The target is a protein phosphatase from Actinomycetota, or possibly one domain of it: MARSDPNAWTPGELRLTWVAGERLAVSNLPPRRSLTWLAGQGVTHVVNCRAMVQTWVTRDLVAERAVFGRSRVAHAPMWDLGRPQSPRLWRSAVRFAVLALDDPDAAVLVHCQQGRRRSILVTYAVLRMRGHSAEAASRLIADSRAEAQLVPAYLTSVERWLARTVTS

The starting binder is a nanobody, numbered sequentially along its chain: DVQLVESGGGLVQPGGSLRLSCAASESFSSRINMAWYRQGPGEQRELVAVILGGGNANYADSVKGRFTISRDNAKNMVYLLMSNLRPEDTAVYYCNRGPKDPWGQGTQVTVSS

Predicted structure:
Amino acid sequence: MARSDPNAWTPGELRLTWVAGERLAVSNLPPRRSLTWLAGQGVTHVVNCRAMVQTWVTRDLVAERAVFGRSRVAHAPMWDLGRPQSPRLWRSAVRFAVLALDDPDAAVLVHCQQGRRRSILVTYAVLRMRGHSAEAASRLIADSRAEAQLVPAYLTSVERWLARTVTS
Amino acid sequence: DVQLVESGGGLVQPGGSLRLSCAASESFSSRINMAWYRQGPGEQRELVAVILGGGNANYADSVKGRFTISRDNAKNMVYLLMSNLRPEDTAVYYCNRGPKDPWGQGTQVTVSS
């Protein structure tokens, strides 16, 4: 398996995309049985972007913690309403991912339900914190994952947070 | 650039045991996930087990309870202890650190009476 092996989970069950050059991946909600496979693909840390109630009902966060360990899973609980997202909901998960990526052996998976919007907020923020311009981060995401949506309200939420955080 | 060399395969009767070894040609970080895969005759390569850098081990459903993955970071070794082997476990077994690494030659396990 010299290249990724998408055959087990793609296109129907797991839609995994690696952001080129970044050890950062985006997916829909991983099927429970795919979590072990993801670890075998080199994923070491997970950011779950689904709302609290959603994770409670489906127990995906619990399953992720069981496979990867509690210290390797962060939660950015967001509803997907297309509205501004308070940094309180996601900023610690972004920092978690950025810190993890300082280790060259680490790879971070960011997911929500569809891997199209909420996880893109976090992915975008991570790329921005790792030095990409807004334009470069947006381009990397769009080029890597065709189904990604760069929701303006979400990106604006990130940019406002960055303006306060980086300059302080 | 790191080469992984699998060994320990062989012919064994059903119900038997084997321990596979995976040696790295160079040191690797104790923080890296390490995995065993297998490919049976005419089948696609499938994940068998993974051990994360922190020591968590996870298994495919087909081998859970029968196989144990472990690592010895001082020796840069990963092991797969296979117990209660069945004919369907017959495959070439490979170890791998992730999708960017080339596959080694593997080690053949044959379970036959």

All structures and outcomes here are computed from models of the interface, and none is measured.

## G98W in CDR3

What happens when G98W puts the largest side chain where there was none? The binder's Gly98 only grazes the target's Gly40 and Gln41.

The variant is a poorer predicted binder, so the starting design remains the baseline. No reliable pose emerges. Glycine may lie too close to the target here to leave room for tryptophan.

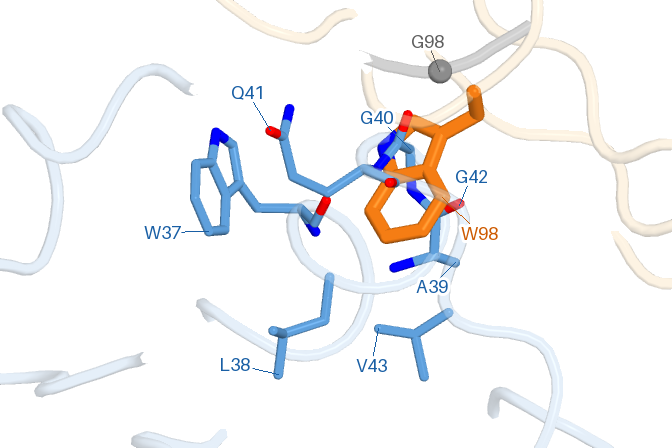
G98W laid onto the earlier design's pose near target residues Trp37 to Val43, with the old side chain in gray, the new one in orange and the target in blue. These views use one predicted model apiece and draw its polar contacts as dashes; the discussion ignores those that don't recur across predictions.

## N58M in CDR2

How does N58M, a change to a long, nonpolar side chain, fare? The binder's Asn58 rests against the target's Thr36 and Val67 and hydrogen-bonds to the backbone of Val67.

This mutation is computed to be unfavorable and is dropped. The variant has no dependable placement on the target, so there are no contacts to explain why.

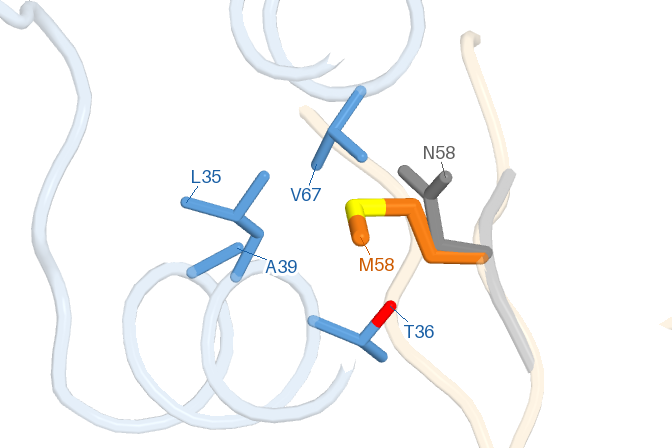
N58M laid onto the earlier design's pose, beside target residues Leu35, Thr36, Ala39 and Val67.

## N56D in CDR2

Does it matter if N56D keeps the shape but adds a negative charge? The binder's Asn56 hydrogen-bonds to the backbone of the target's Val67.

The result is a poorer predicted binder with an uncertain pose, and the baseline stands. Asparagine can donate a hydrogen bond to a backbone carbonyl, whereas charged aspartate cannot, which may account for the difference.

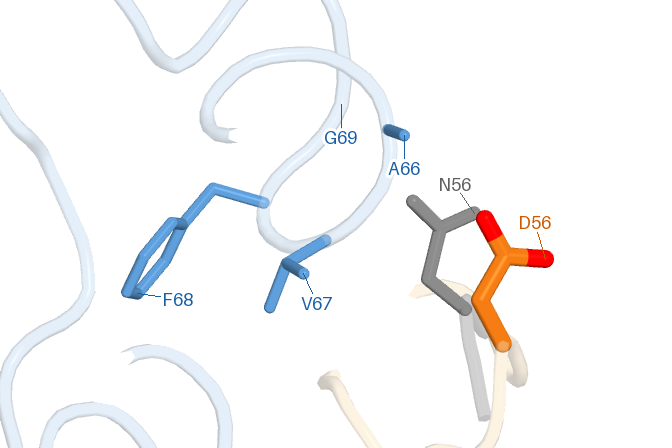
N56D beside target residues Ala66, Val67, Phe68 and Gly69.

## R31I in CDR1

What comes of trading a charge for a branched hydrocarbon with R31I? The binder's Arg31 leans on the target's Asp103 and forms a salt bridge with it, but also sits near the positive charge of the target's Arg72.

The mutation is computed to be favorable and becomes the baseline. Ile31 nestles against the target's His45, Asp103 and Asp105, while the binder's Asn56 gains a hydrogen bond to the backbone of the target's Ala66. Closer packing and relief from charge repulsion plausibly outweigh the lost salt bridge.

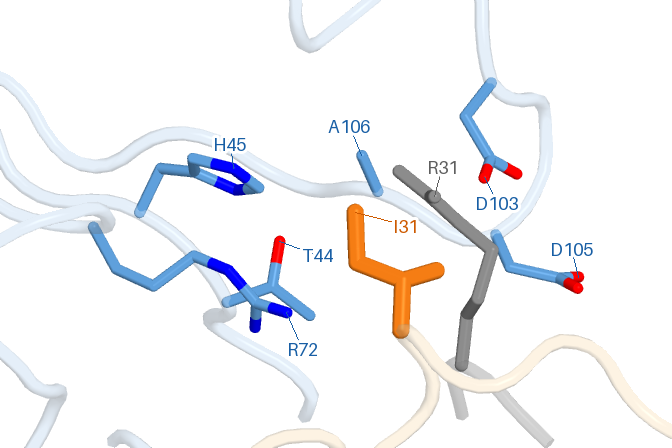
R31I among target residues Thr44, His45, Arg72, Asp103, Asp105 and Ala106.

## N58L, P99L and K100R in CDR2 and CDR3

What do N58L, P99L and K100R do together? In the baseline, the binder's Asn58 touches the target's Thr36 and Val67, its Pro99 lies against the target's Gln41, and its Lys100 has no lasting contact.

They make a better predicted binder, and all three are carried forward. The pose shifts, with the leucines keeping their predecessors' partners. Arg100 now meets the target's Asp105 and hydrogen-bonds to the backbone of Gly42, Pro104 and Asp105, and the binder's Val50 settles against the target's Gly40. Arginine's broad, donor-rich tip suits exposed backbone, but no single mutation can take the credit.

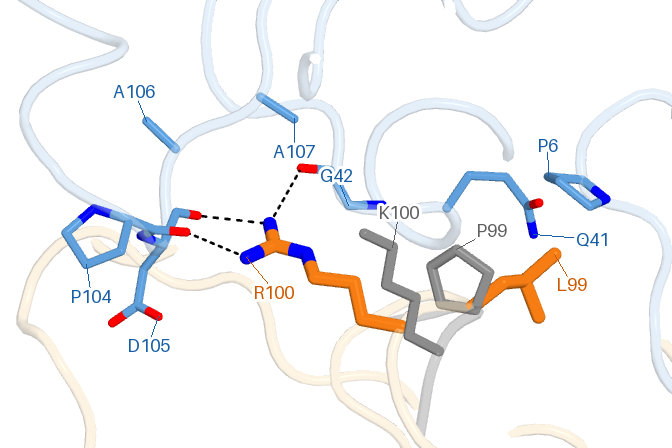
K100R and P99L with target residues Gln41, Gly42 and Pro104 to Ala107.

## I32K, N56D and R100Y across the CDRs

How does the interface respond to I32K, N56D and R100Y at once? The binder's Ile32 and Arg100 both touch the target's Asp105. Arg100 hydrogen-bonds to the target backbone at Gly42, Pro104 and Asp105, and Asn56 does so at Ala66 and Val67.

The combination is computed to be unfavorable, and none of it is kept. Lys32 still touches Asp105, but Asp56 loses steady contact and Tyr100 only brushes the target's Trp18 and Gly21. The binder's Leu52 leaves the target's Ala39, though Leu99 gains contact with the target's Trp18 and a backbone hydrogen bond with Gln41. The bonds lost at 56 and 100 are likely causes, and N56D has already fared poorly alone.

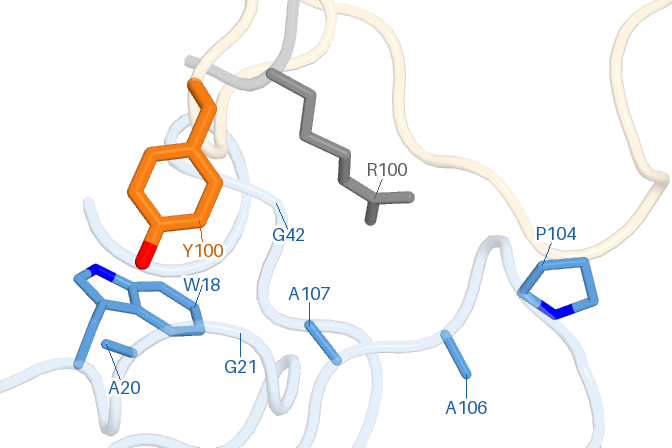
R100Y with target residues including Trp18, Gly21, Gly42 and Pro104.

## I32A in CDR1

What if I32A trims a side chain to a methyl group? The binder's Ile32 sits against the target's Asp105.

Out comes a better predicted binder, the new baseline. Ala32 still touches Asp105, and the pose shifts. The binder's Arg97 forms a salt bridge with Asp105, and Leu99 makes a backbone-to-backbone hydrogen bond with the target's Gln41. In exchange, the binder's Ser29 and Arg100 lose hydrogen bonds to Asp105, and Leu52 leaves the target's Ala39. The smaller side chain may give Arg97 room to reach the acid.

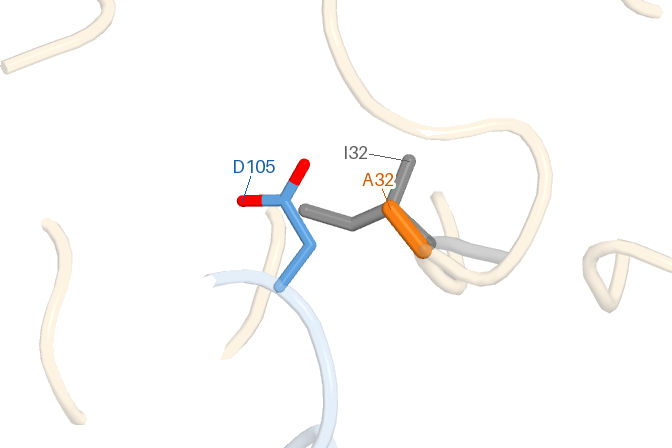
I32A next to the target's Asp105.

## L52F in CDR2

What is the effect of an aromatic ring from L52F? The binder's Leu52 rests on Phe68, in a helix of the target.

The variant is a far poorer predicted binder, so leucine stays. Phe52 touches more of the target, reaching Ala39 and Val67 as well as Phe68, and the binder's Ser29 regains its hydrogen bond to the target's Asp105. However, the binder's Asn56 loses its bonds to the backbone of Ala66 and Val67. The bulkier ring probably pushes this part of CDR2 out of position.

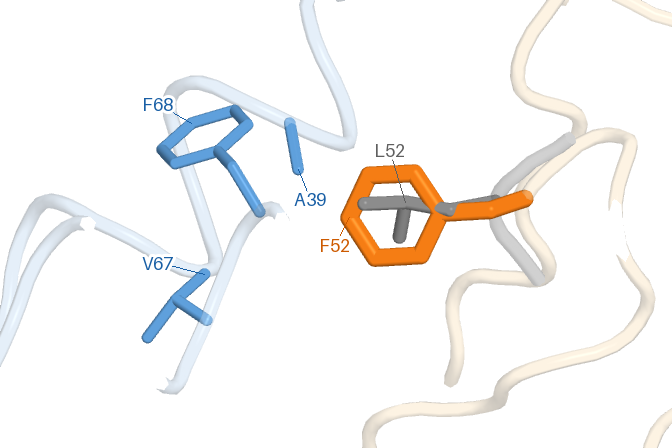
L52F against target residues Ala39, Val67 and Phe68.

## G53D in CDR2

How does G53D, an acid placed near a positive charge, turn out? The binder's Gly53 makes only glancing contact with the target's Arg72.

It is computed to be unfavorable and is set aside. Asp53 does form a salt bridge with Arg72, but the pose moves. The binder's Leu47 and Leu58 pick up contacts with the target's Gly40 and Val67, respectively, while Tyr37 and Leu99 lose their hydrogen bonds to the target's Gln41. The salt bridge seems not to repay that loss.

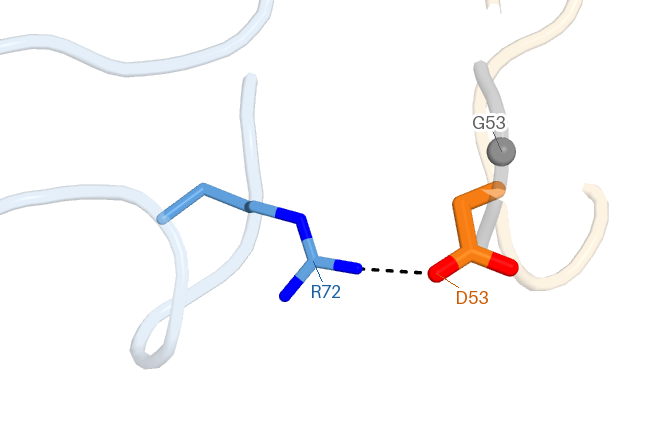
G53D beside the target's Arg72.

## L52W in CDR2

What does the double ring of L52W bring? The binder's Leu52 has the target's Phe68 as its partner.

This mutation is computed to be strongly unfavorable, leaving the baseline unchanged. No trustworthy pose is found. Together with L52F, it suggests that the space fits leucine but not a large aromatic.

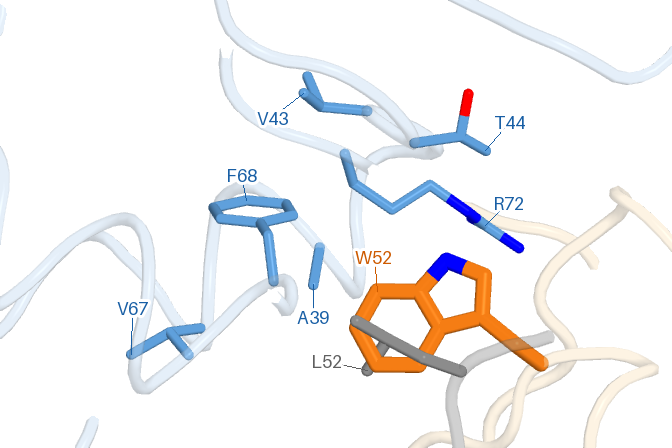
L52W among target residues Ala39, Val43, Thr44, Val67, Phe68 and Arg72.

## N33L in CDR1

What follows when N33L replaces an amide with a hydrocarbon of similar size? The binder's Asn33 hydrogen-bonds to the backbone of the target's Ala39 and Val43.

A much poorer predicted binder results, and asparagine is retained. Leu33 lies against the target's Gly42 and Thr44 in a shifted pose. Although the binder's Leu47 and Leu58 gain some packing, Ser29 loses hold of the target's Asp105 and Tyr37 loses its bond to the target's Gln41. The amide likely sets the binder's alignment in a way leucine cannot.

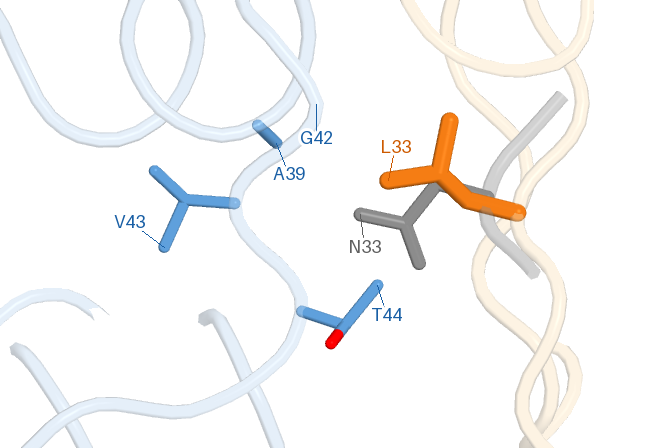
N33L with target residues Ala39, Gly42, Val43 and Thr44.

## D101R in CDR3

Does reversing a charge with D101R make a difference? The binder's Asp101 has no consistent contact with the target.

The reversal is computed to be favorable and joins the baseline. Arg101 forms a salt bridge with the target's Asp105, and the binder's Leu99 gains contacts with the target's Arg23 and Ala107. A positive charge probably complements this acidic loop better than a negative one.

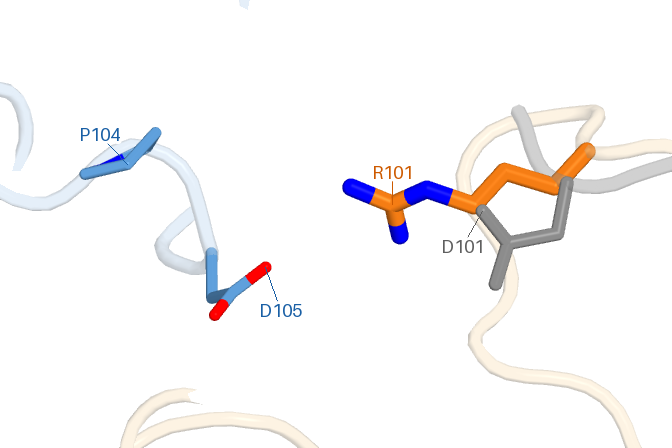
D101R near target residues Pro104 and Asp105.

## N56I in CDR2

How does the nonpolar side chain of N56I do beside a helix? The binder's Asn56 hydrogen-bonds to the backbone of the target's Ala66 and Val67.

Isoleucine makes a far poorer predicted binder and is not kept. It merely skims the target's Val67, Phe68 and Gly69. Like aspartate, it has no side-chain hydrogen-bond donor, which appears to be what this position needs.

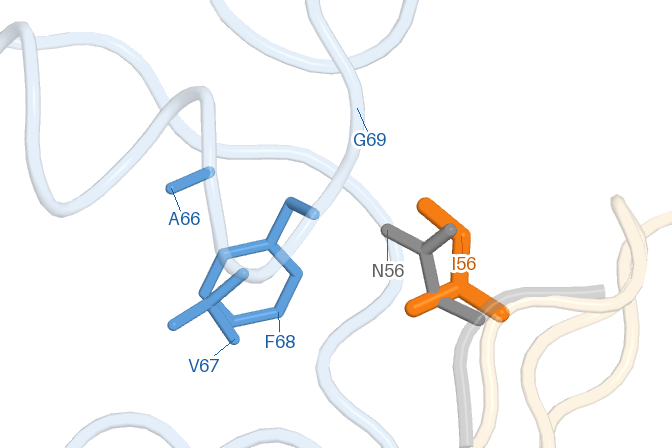
N56I alongside target residues Ala66 to Gly69.

## G98D in CDR3

What about G98D, which adds a short, charged side chain? The binder's Gly98 lightly touches the target's Gly40, Gln41 and Gly42.

The mutation is computed to be highly unfavorable, so glycine remains. Asp98 makes only faint contact with Gln41 and Gly42. The binder's Tyr37 loses its hydrogen bond to Gln41, and Leu99 moves onto Gln41 and away from the target's Trp18 and Arg23. As with tryptophan, there may be too little room, or the loop may need glycine's flexibility.

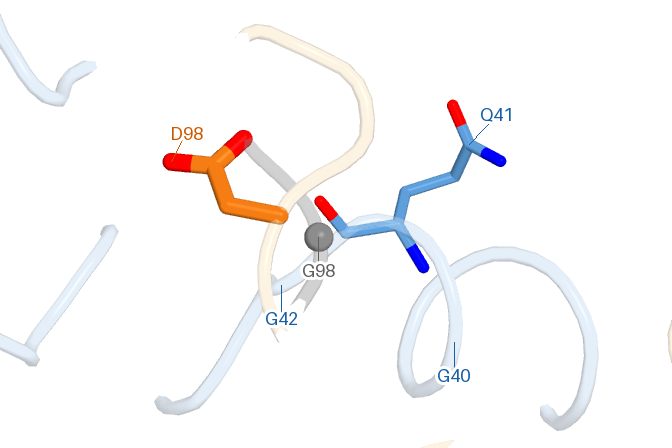
G98D next to target residues Gly40, Gln41 and Gly42.

## I31V in CDR1

What changes when I31V removes a single carbon? In the current pose, the binder's Ile31 sits against the target's Thr44, Asp103 and Ala106.

The mutation is computed to be about neutral, and the baseline keeps isoleucine. Val31 touches the same residues, suggesting that either branched, nonpolar side chain fills the spot.

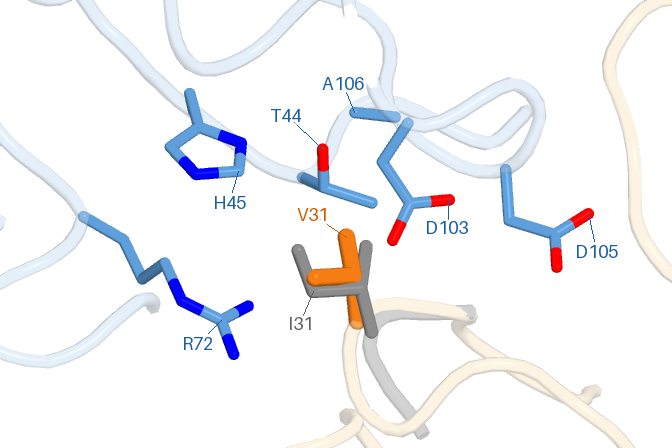
I31V with target residues including Thr44, His45, Asp103 and Ala106.

## L99Y in CDR3

How does a polar aromatic from L99Y compare? The binder's Leu99 contacts the target's Trp18, Arg23, Gly42 and Ala107, and its backbone hydrogen-bonds to that of Gln41.

The variant is a roughly equal predicted binder, and leucine stays. Tyr99 rests on Gln41 alone, and the binder's Arg101 loses its salt bridge to the target's Asp105. Arg100 takes over that bridge and bonds to the backbone of the target's Pro104, while Leu47 gains contact with the target's Gly40. The gains and losses appear to cancel.

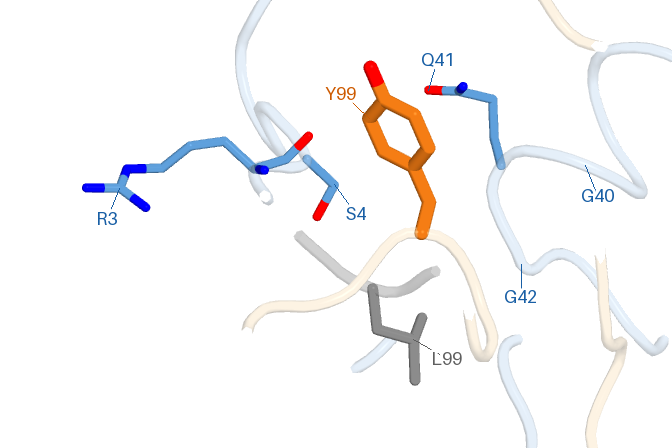
L99Y, with the old binder laid onto the new pose, near target residues Arg3, Ser4, Gly40, Gln41 and Gly42.

## What the predictions favor

The best design carries R31I, I32A, N58L, P99L, K100R and D101R, and is a far better predicted binder than the start, with a confidently modelled interface: DVQLVESGGGLVQPGGSLRLSCAASESFSSIANMAWYRQGPGEQRELVAVILGGGNALYADSVKGRFTISRDNAKNMVYLLMSNLRPEDTAVYYCNRGLRRPWGQGTQVTVSS

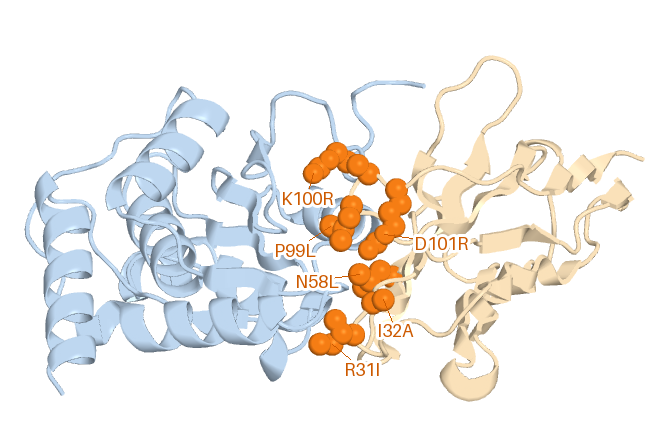
The whole final complex, with the target in pale blue, the binder in pale orange and side chains that differ from the start as orange spheres.

The predictions favor hydrogen bonds to the target's exposed backbone. The binder's Asn33 reaches Ala39 and Val43, its Asn56 reaches Ala66 and Val67, and its framework Tyr37 holds Gly40 and the side chain of Gln41.

Around the target's acidic Asp103 and Asp105, they favor a branched, nonpolar residue at binder position 31, a small one at 32, hydrogen bonds from Ser29, and salt bridges to Asp105 from Arg97 and Arg101. Moderate nonpolar side chains supply further packing: the binder's Leu47 and Leu58 on the target's Thr36, Val50 on Ala39 and Gly40, Leu52 on Phe68, and Leu99 near Trp18, although tyrosine does about as well at 99.

They disfavor replacing the binder's asparagines at 33 and 56 with side chains that cannot donate hydrogen bonds, putting large aromatics at 52, and adding an acid at 53 or bulk or charge at 98. On this target, a new contact tends not to pay in the models when it displaces the hydrogen bonds that align the binder.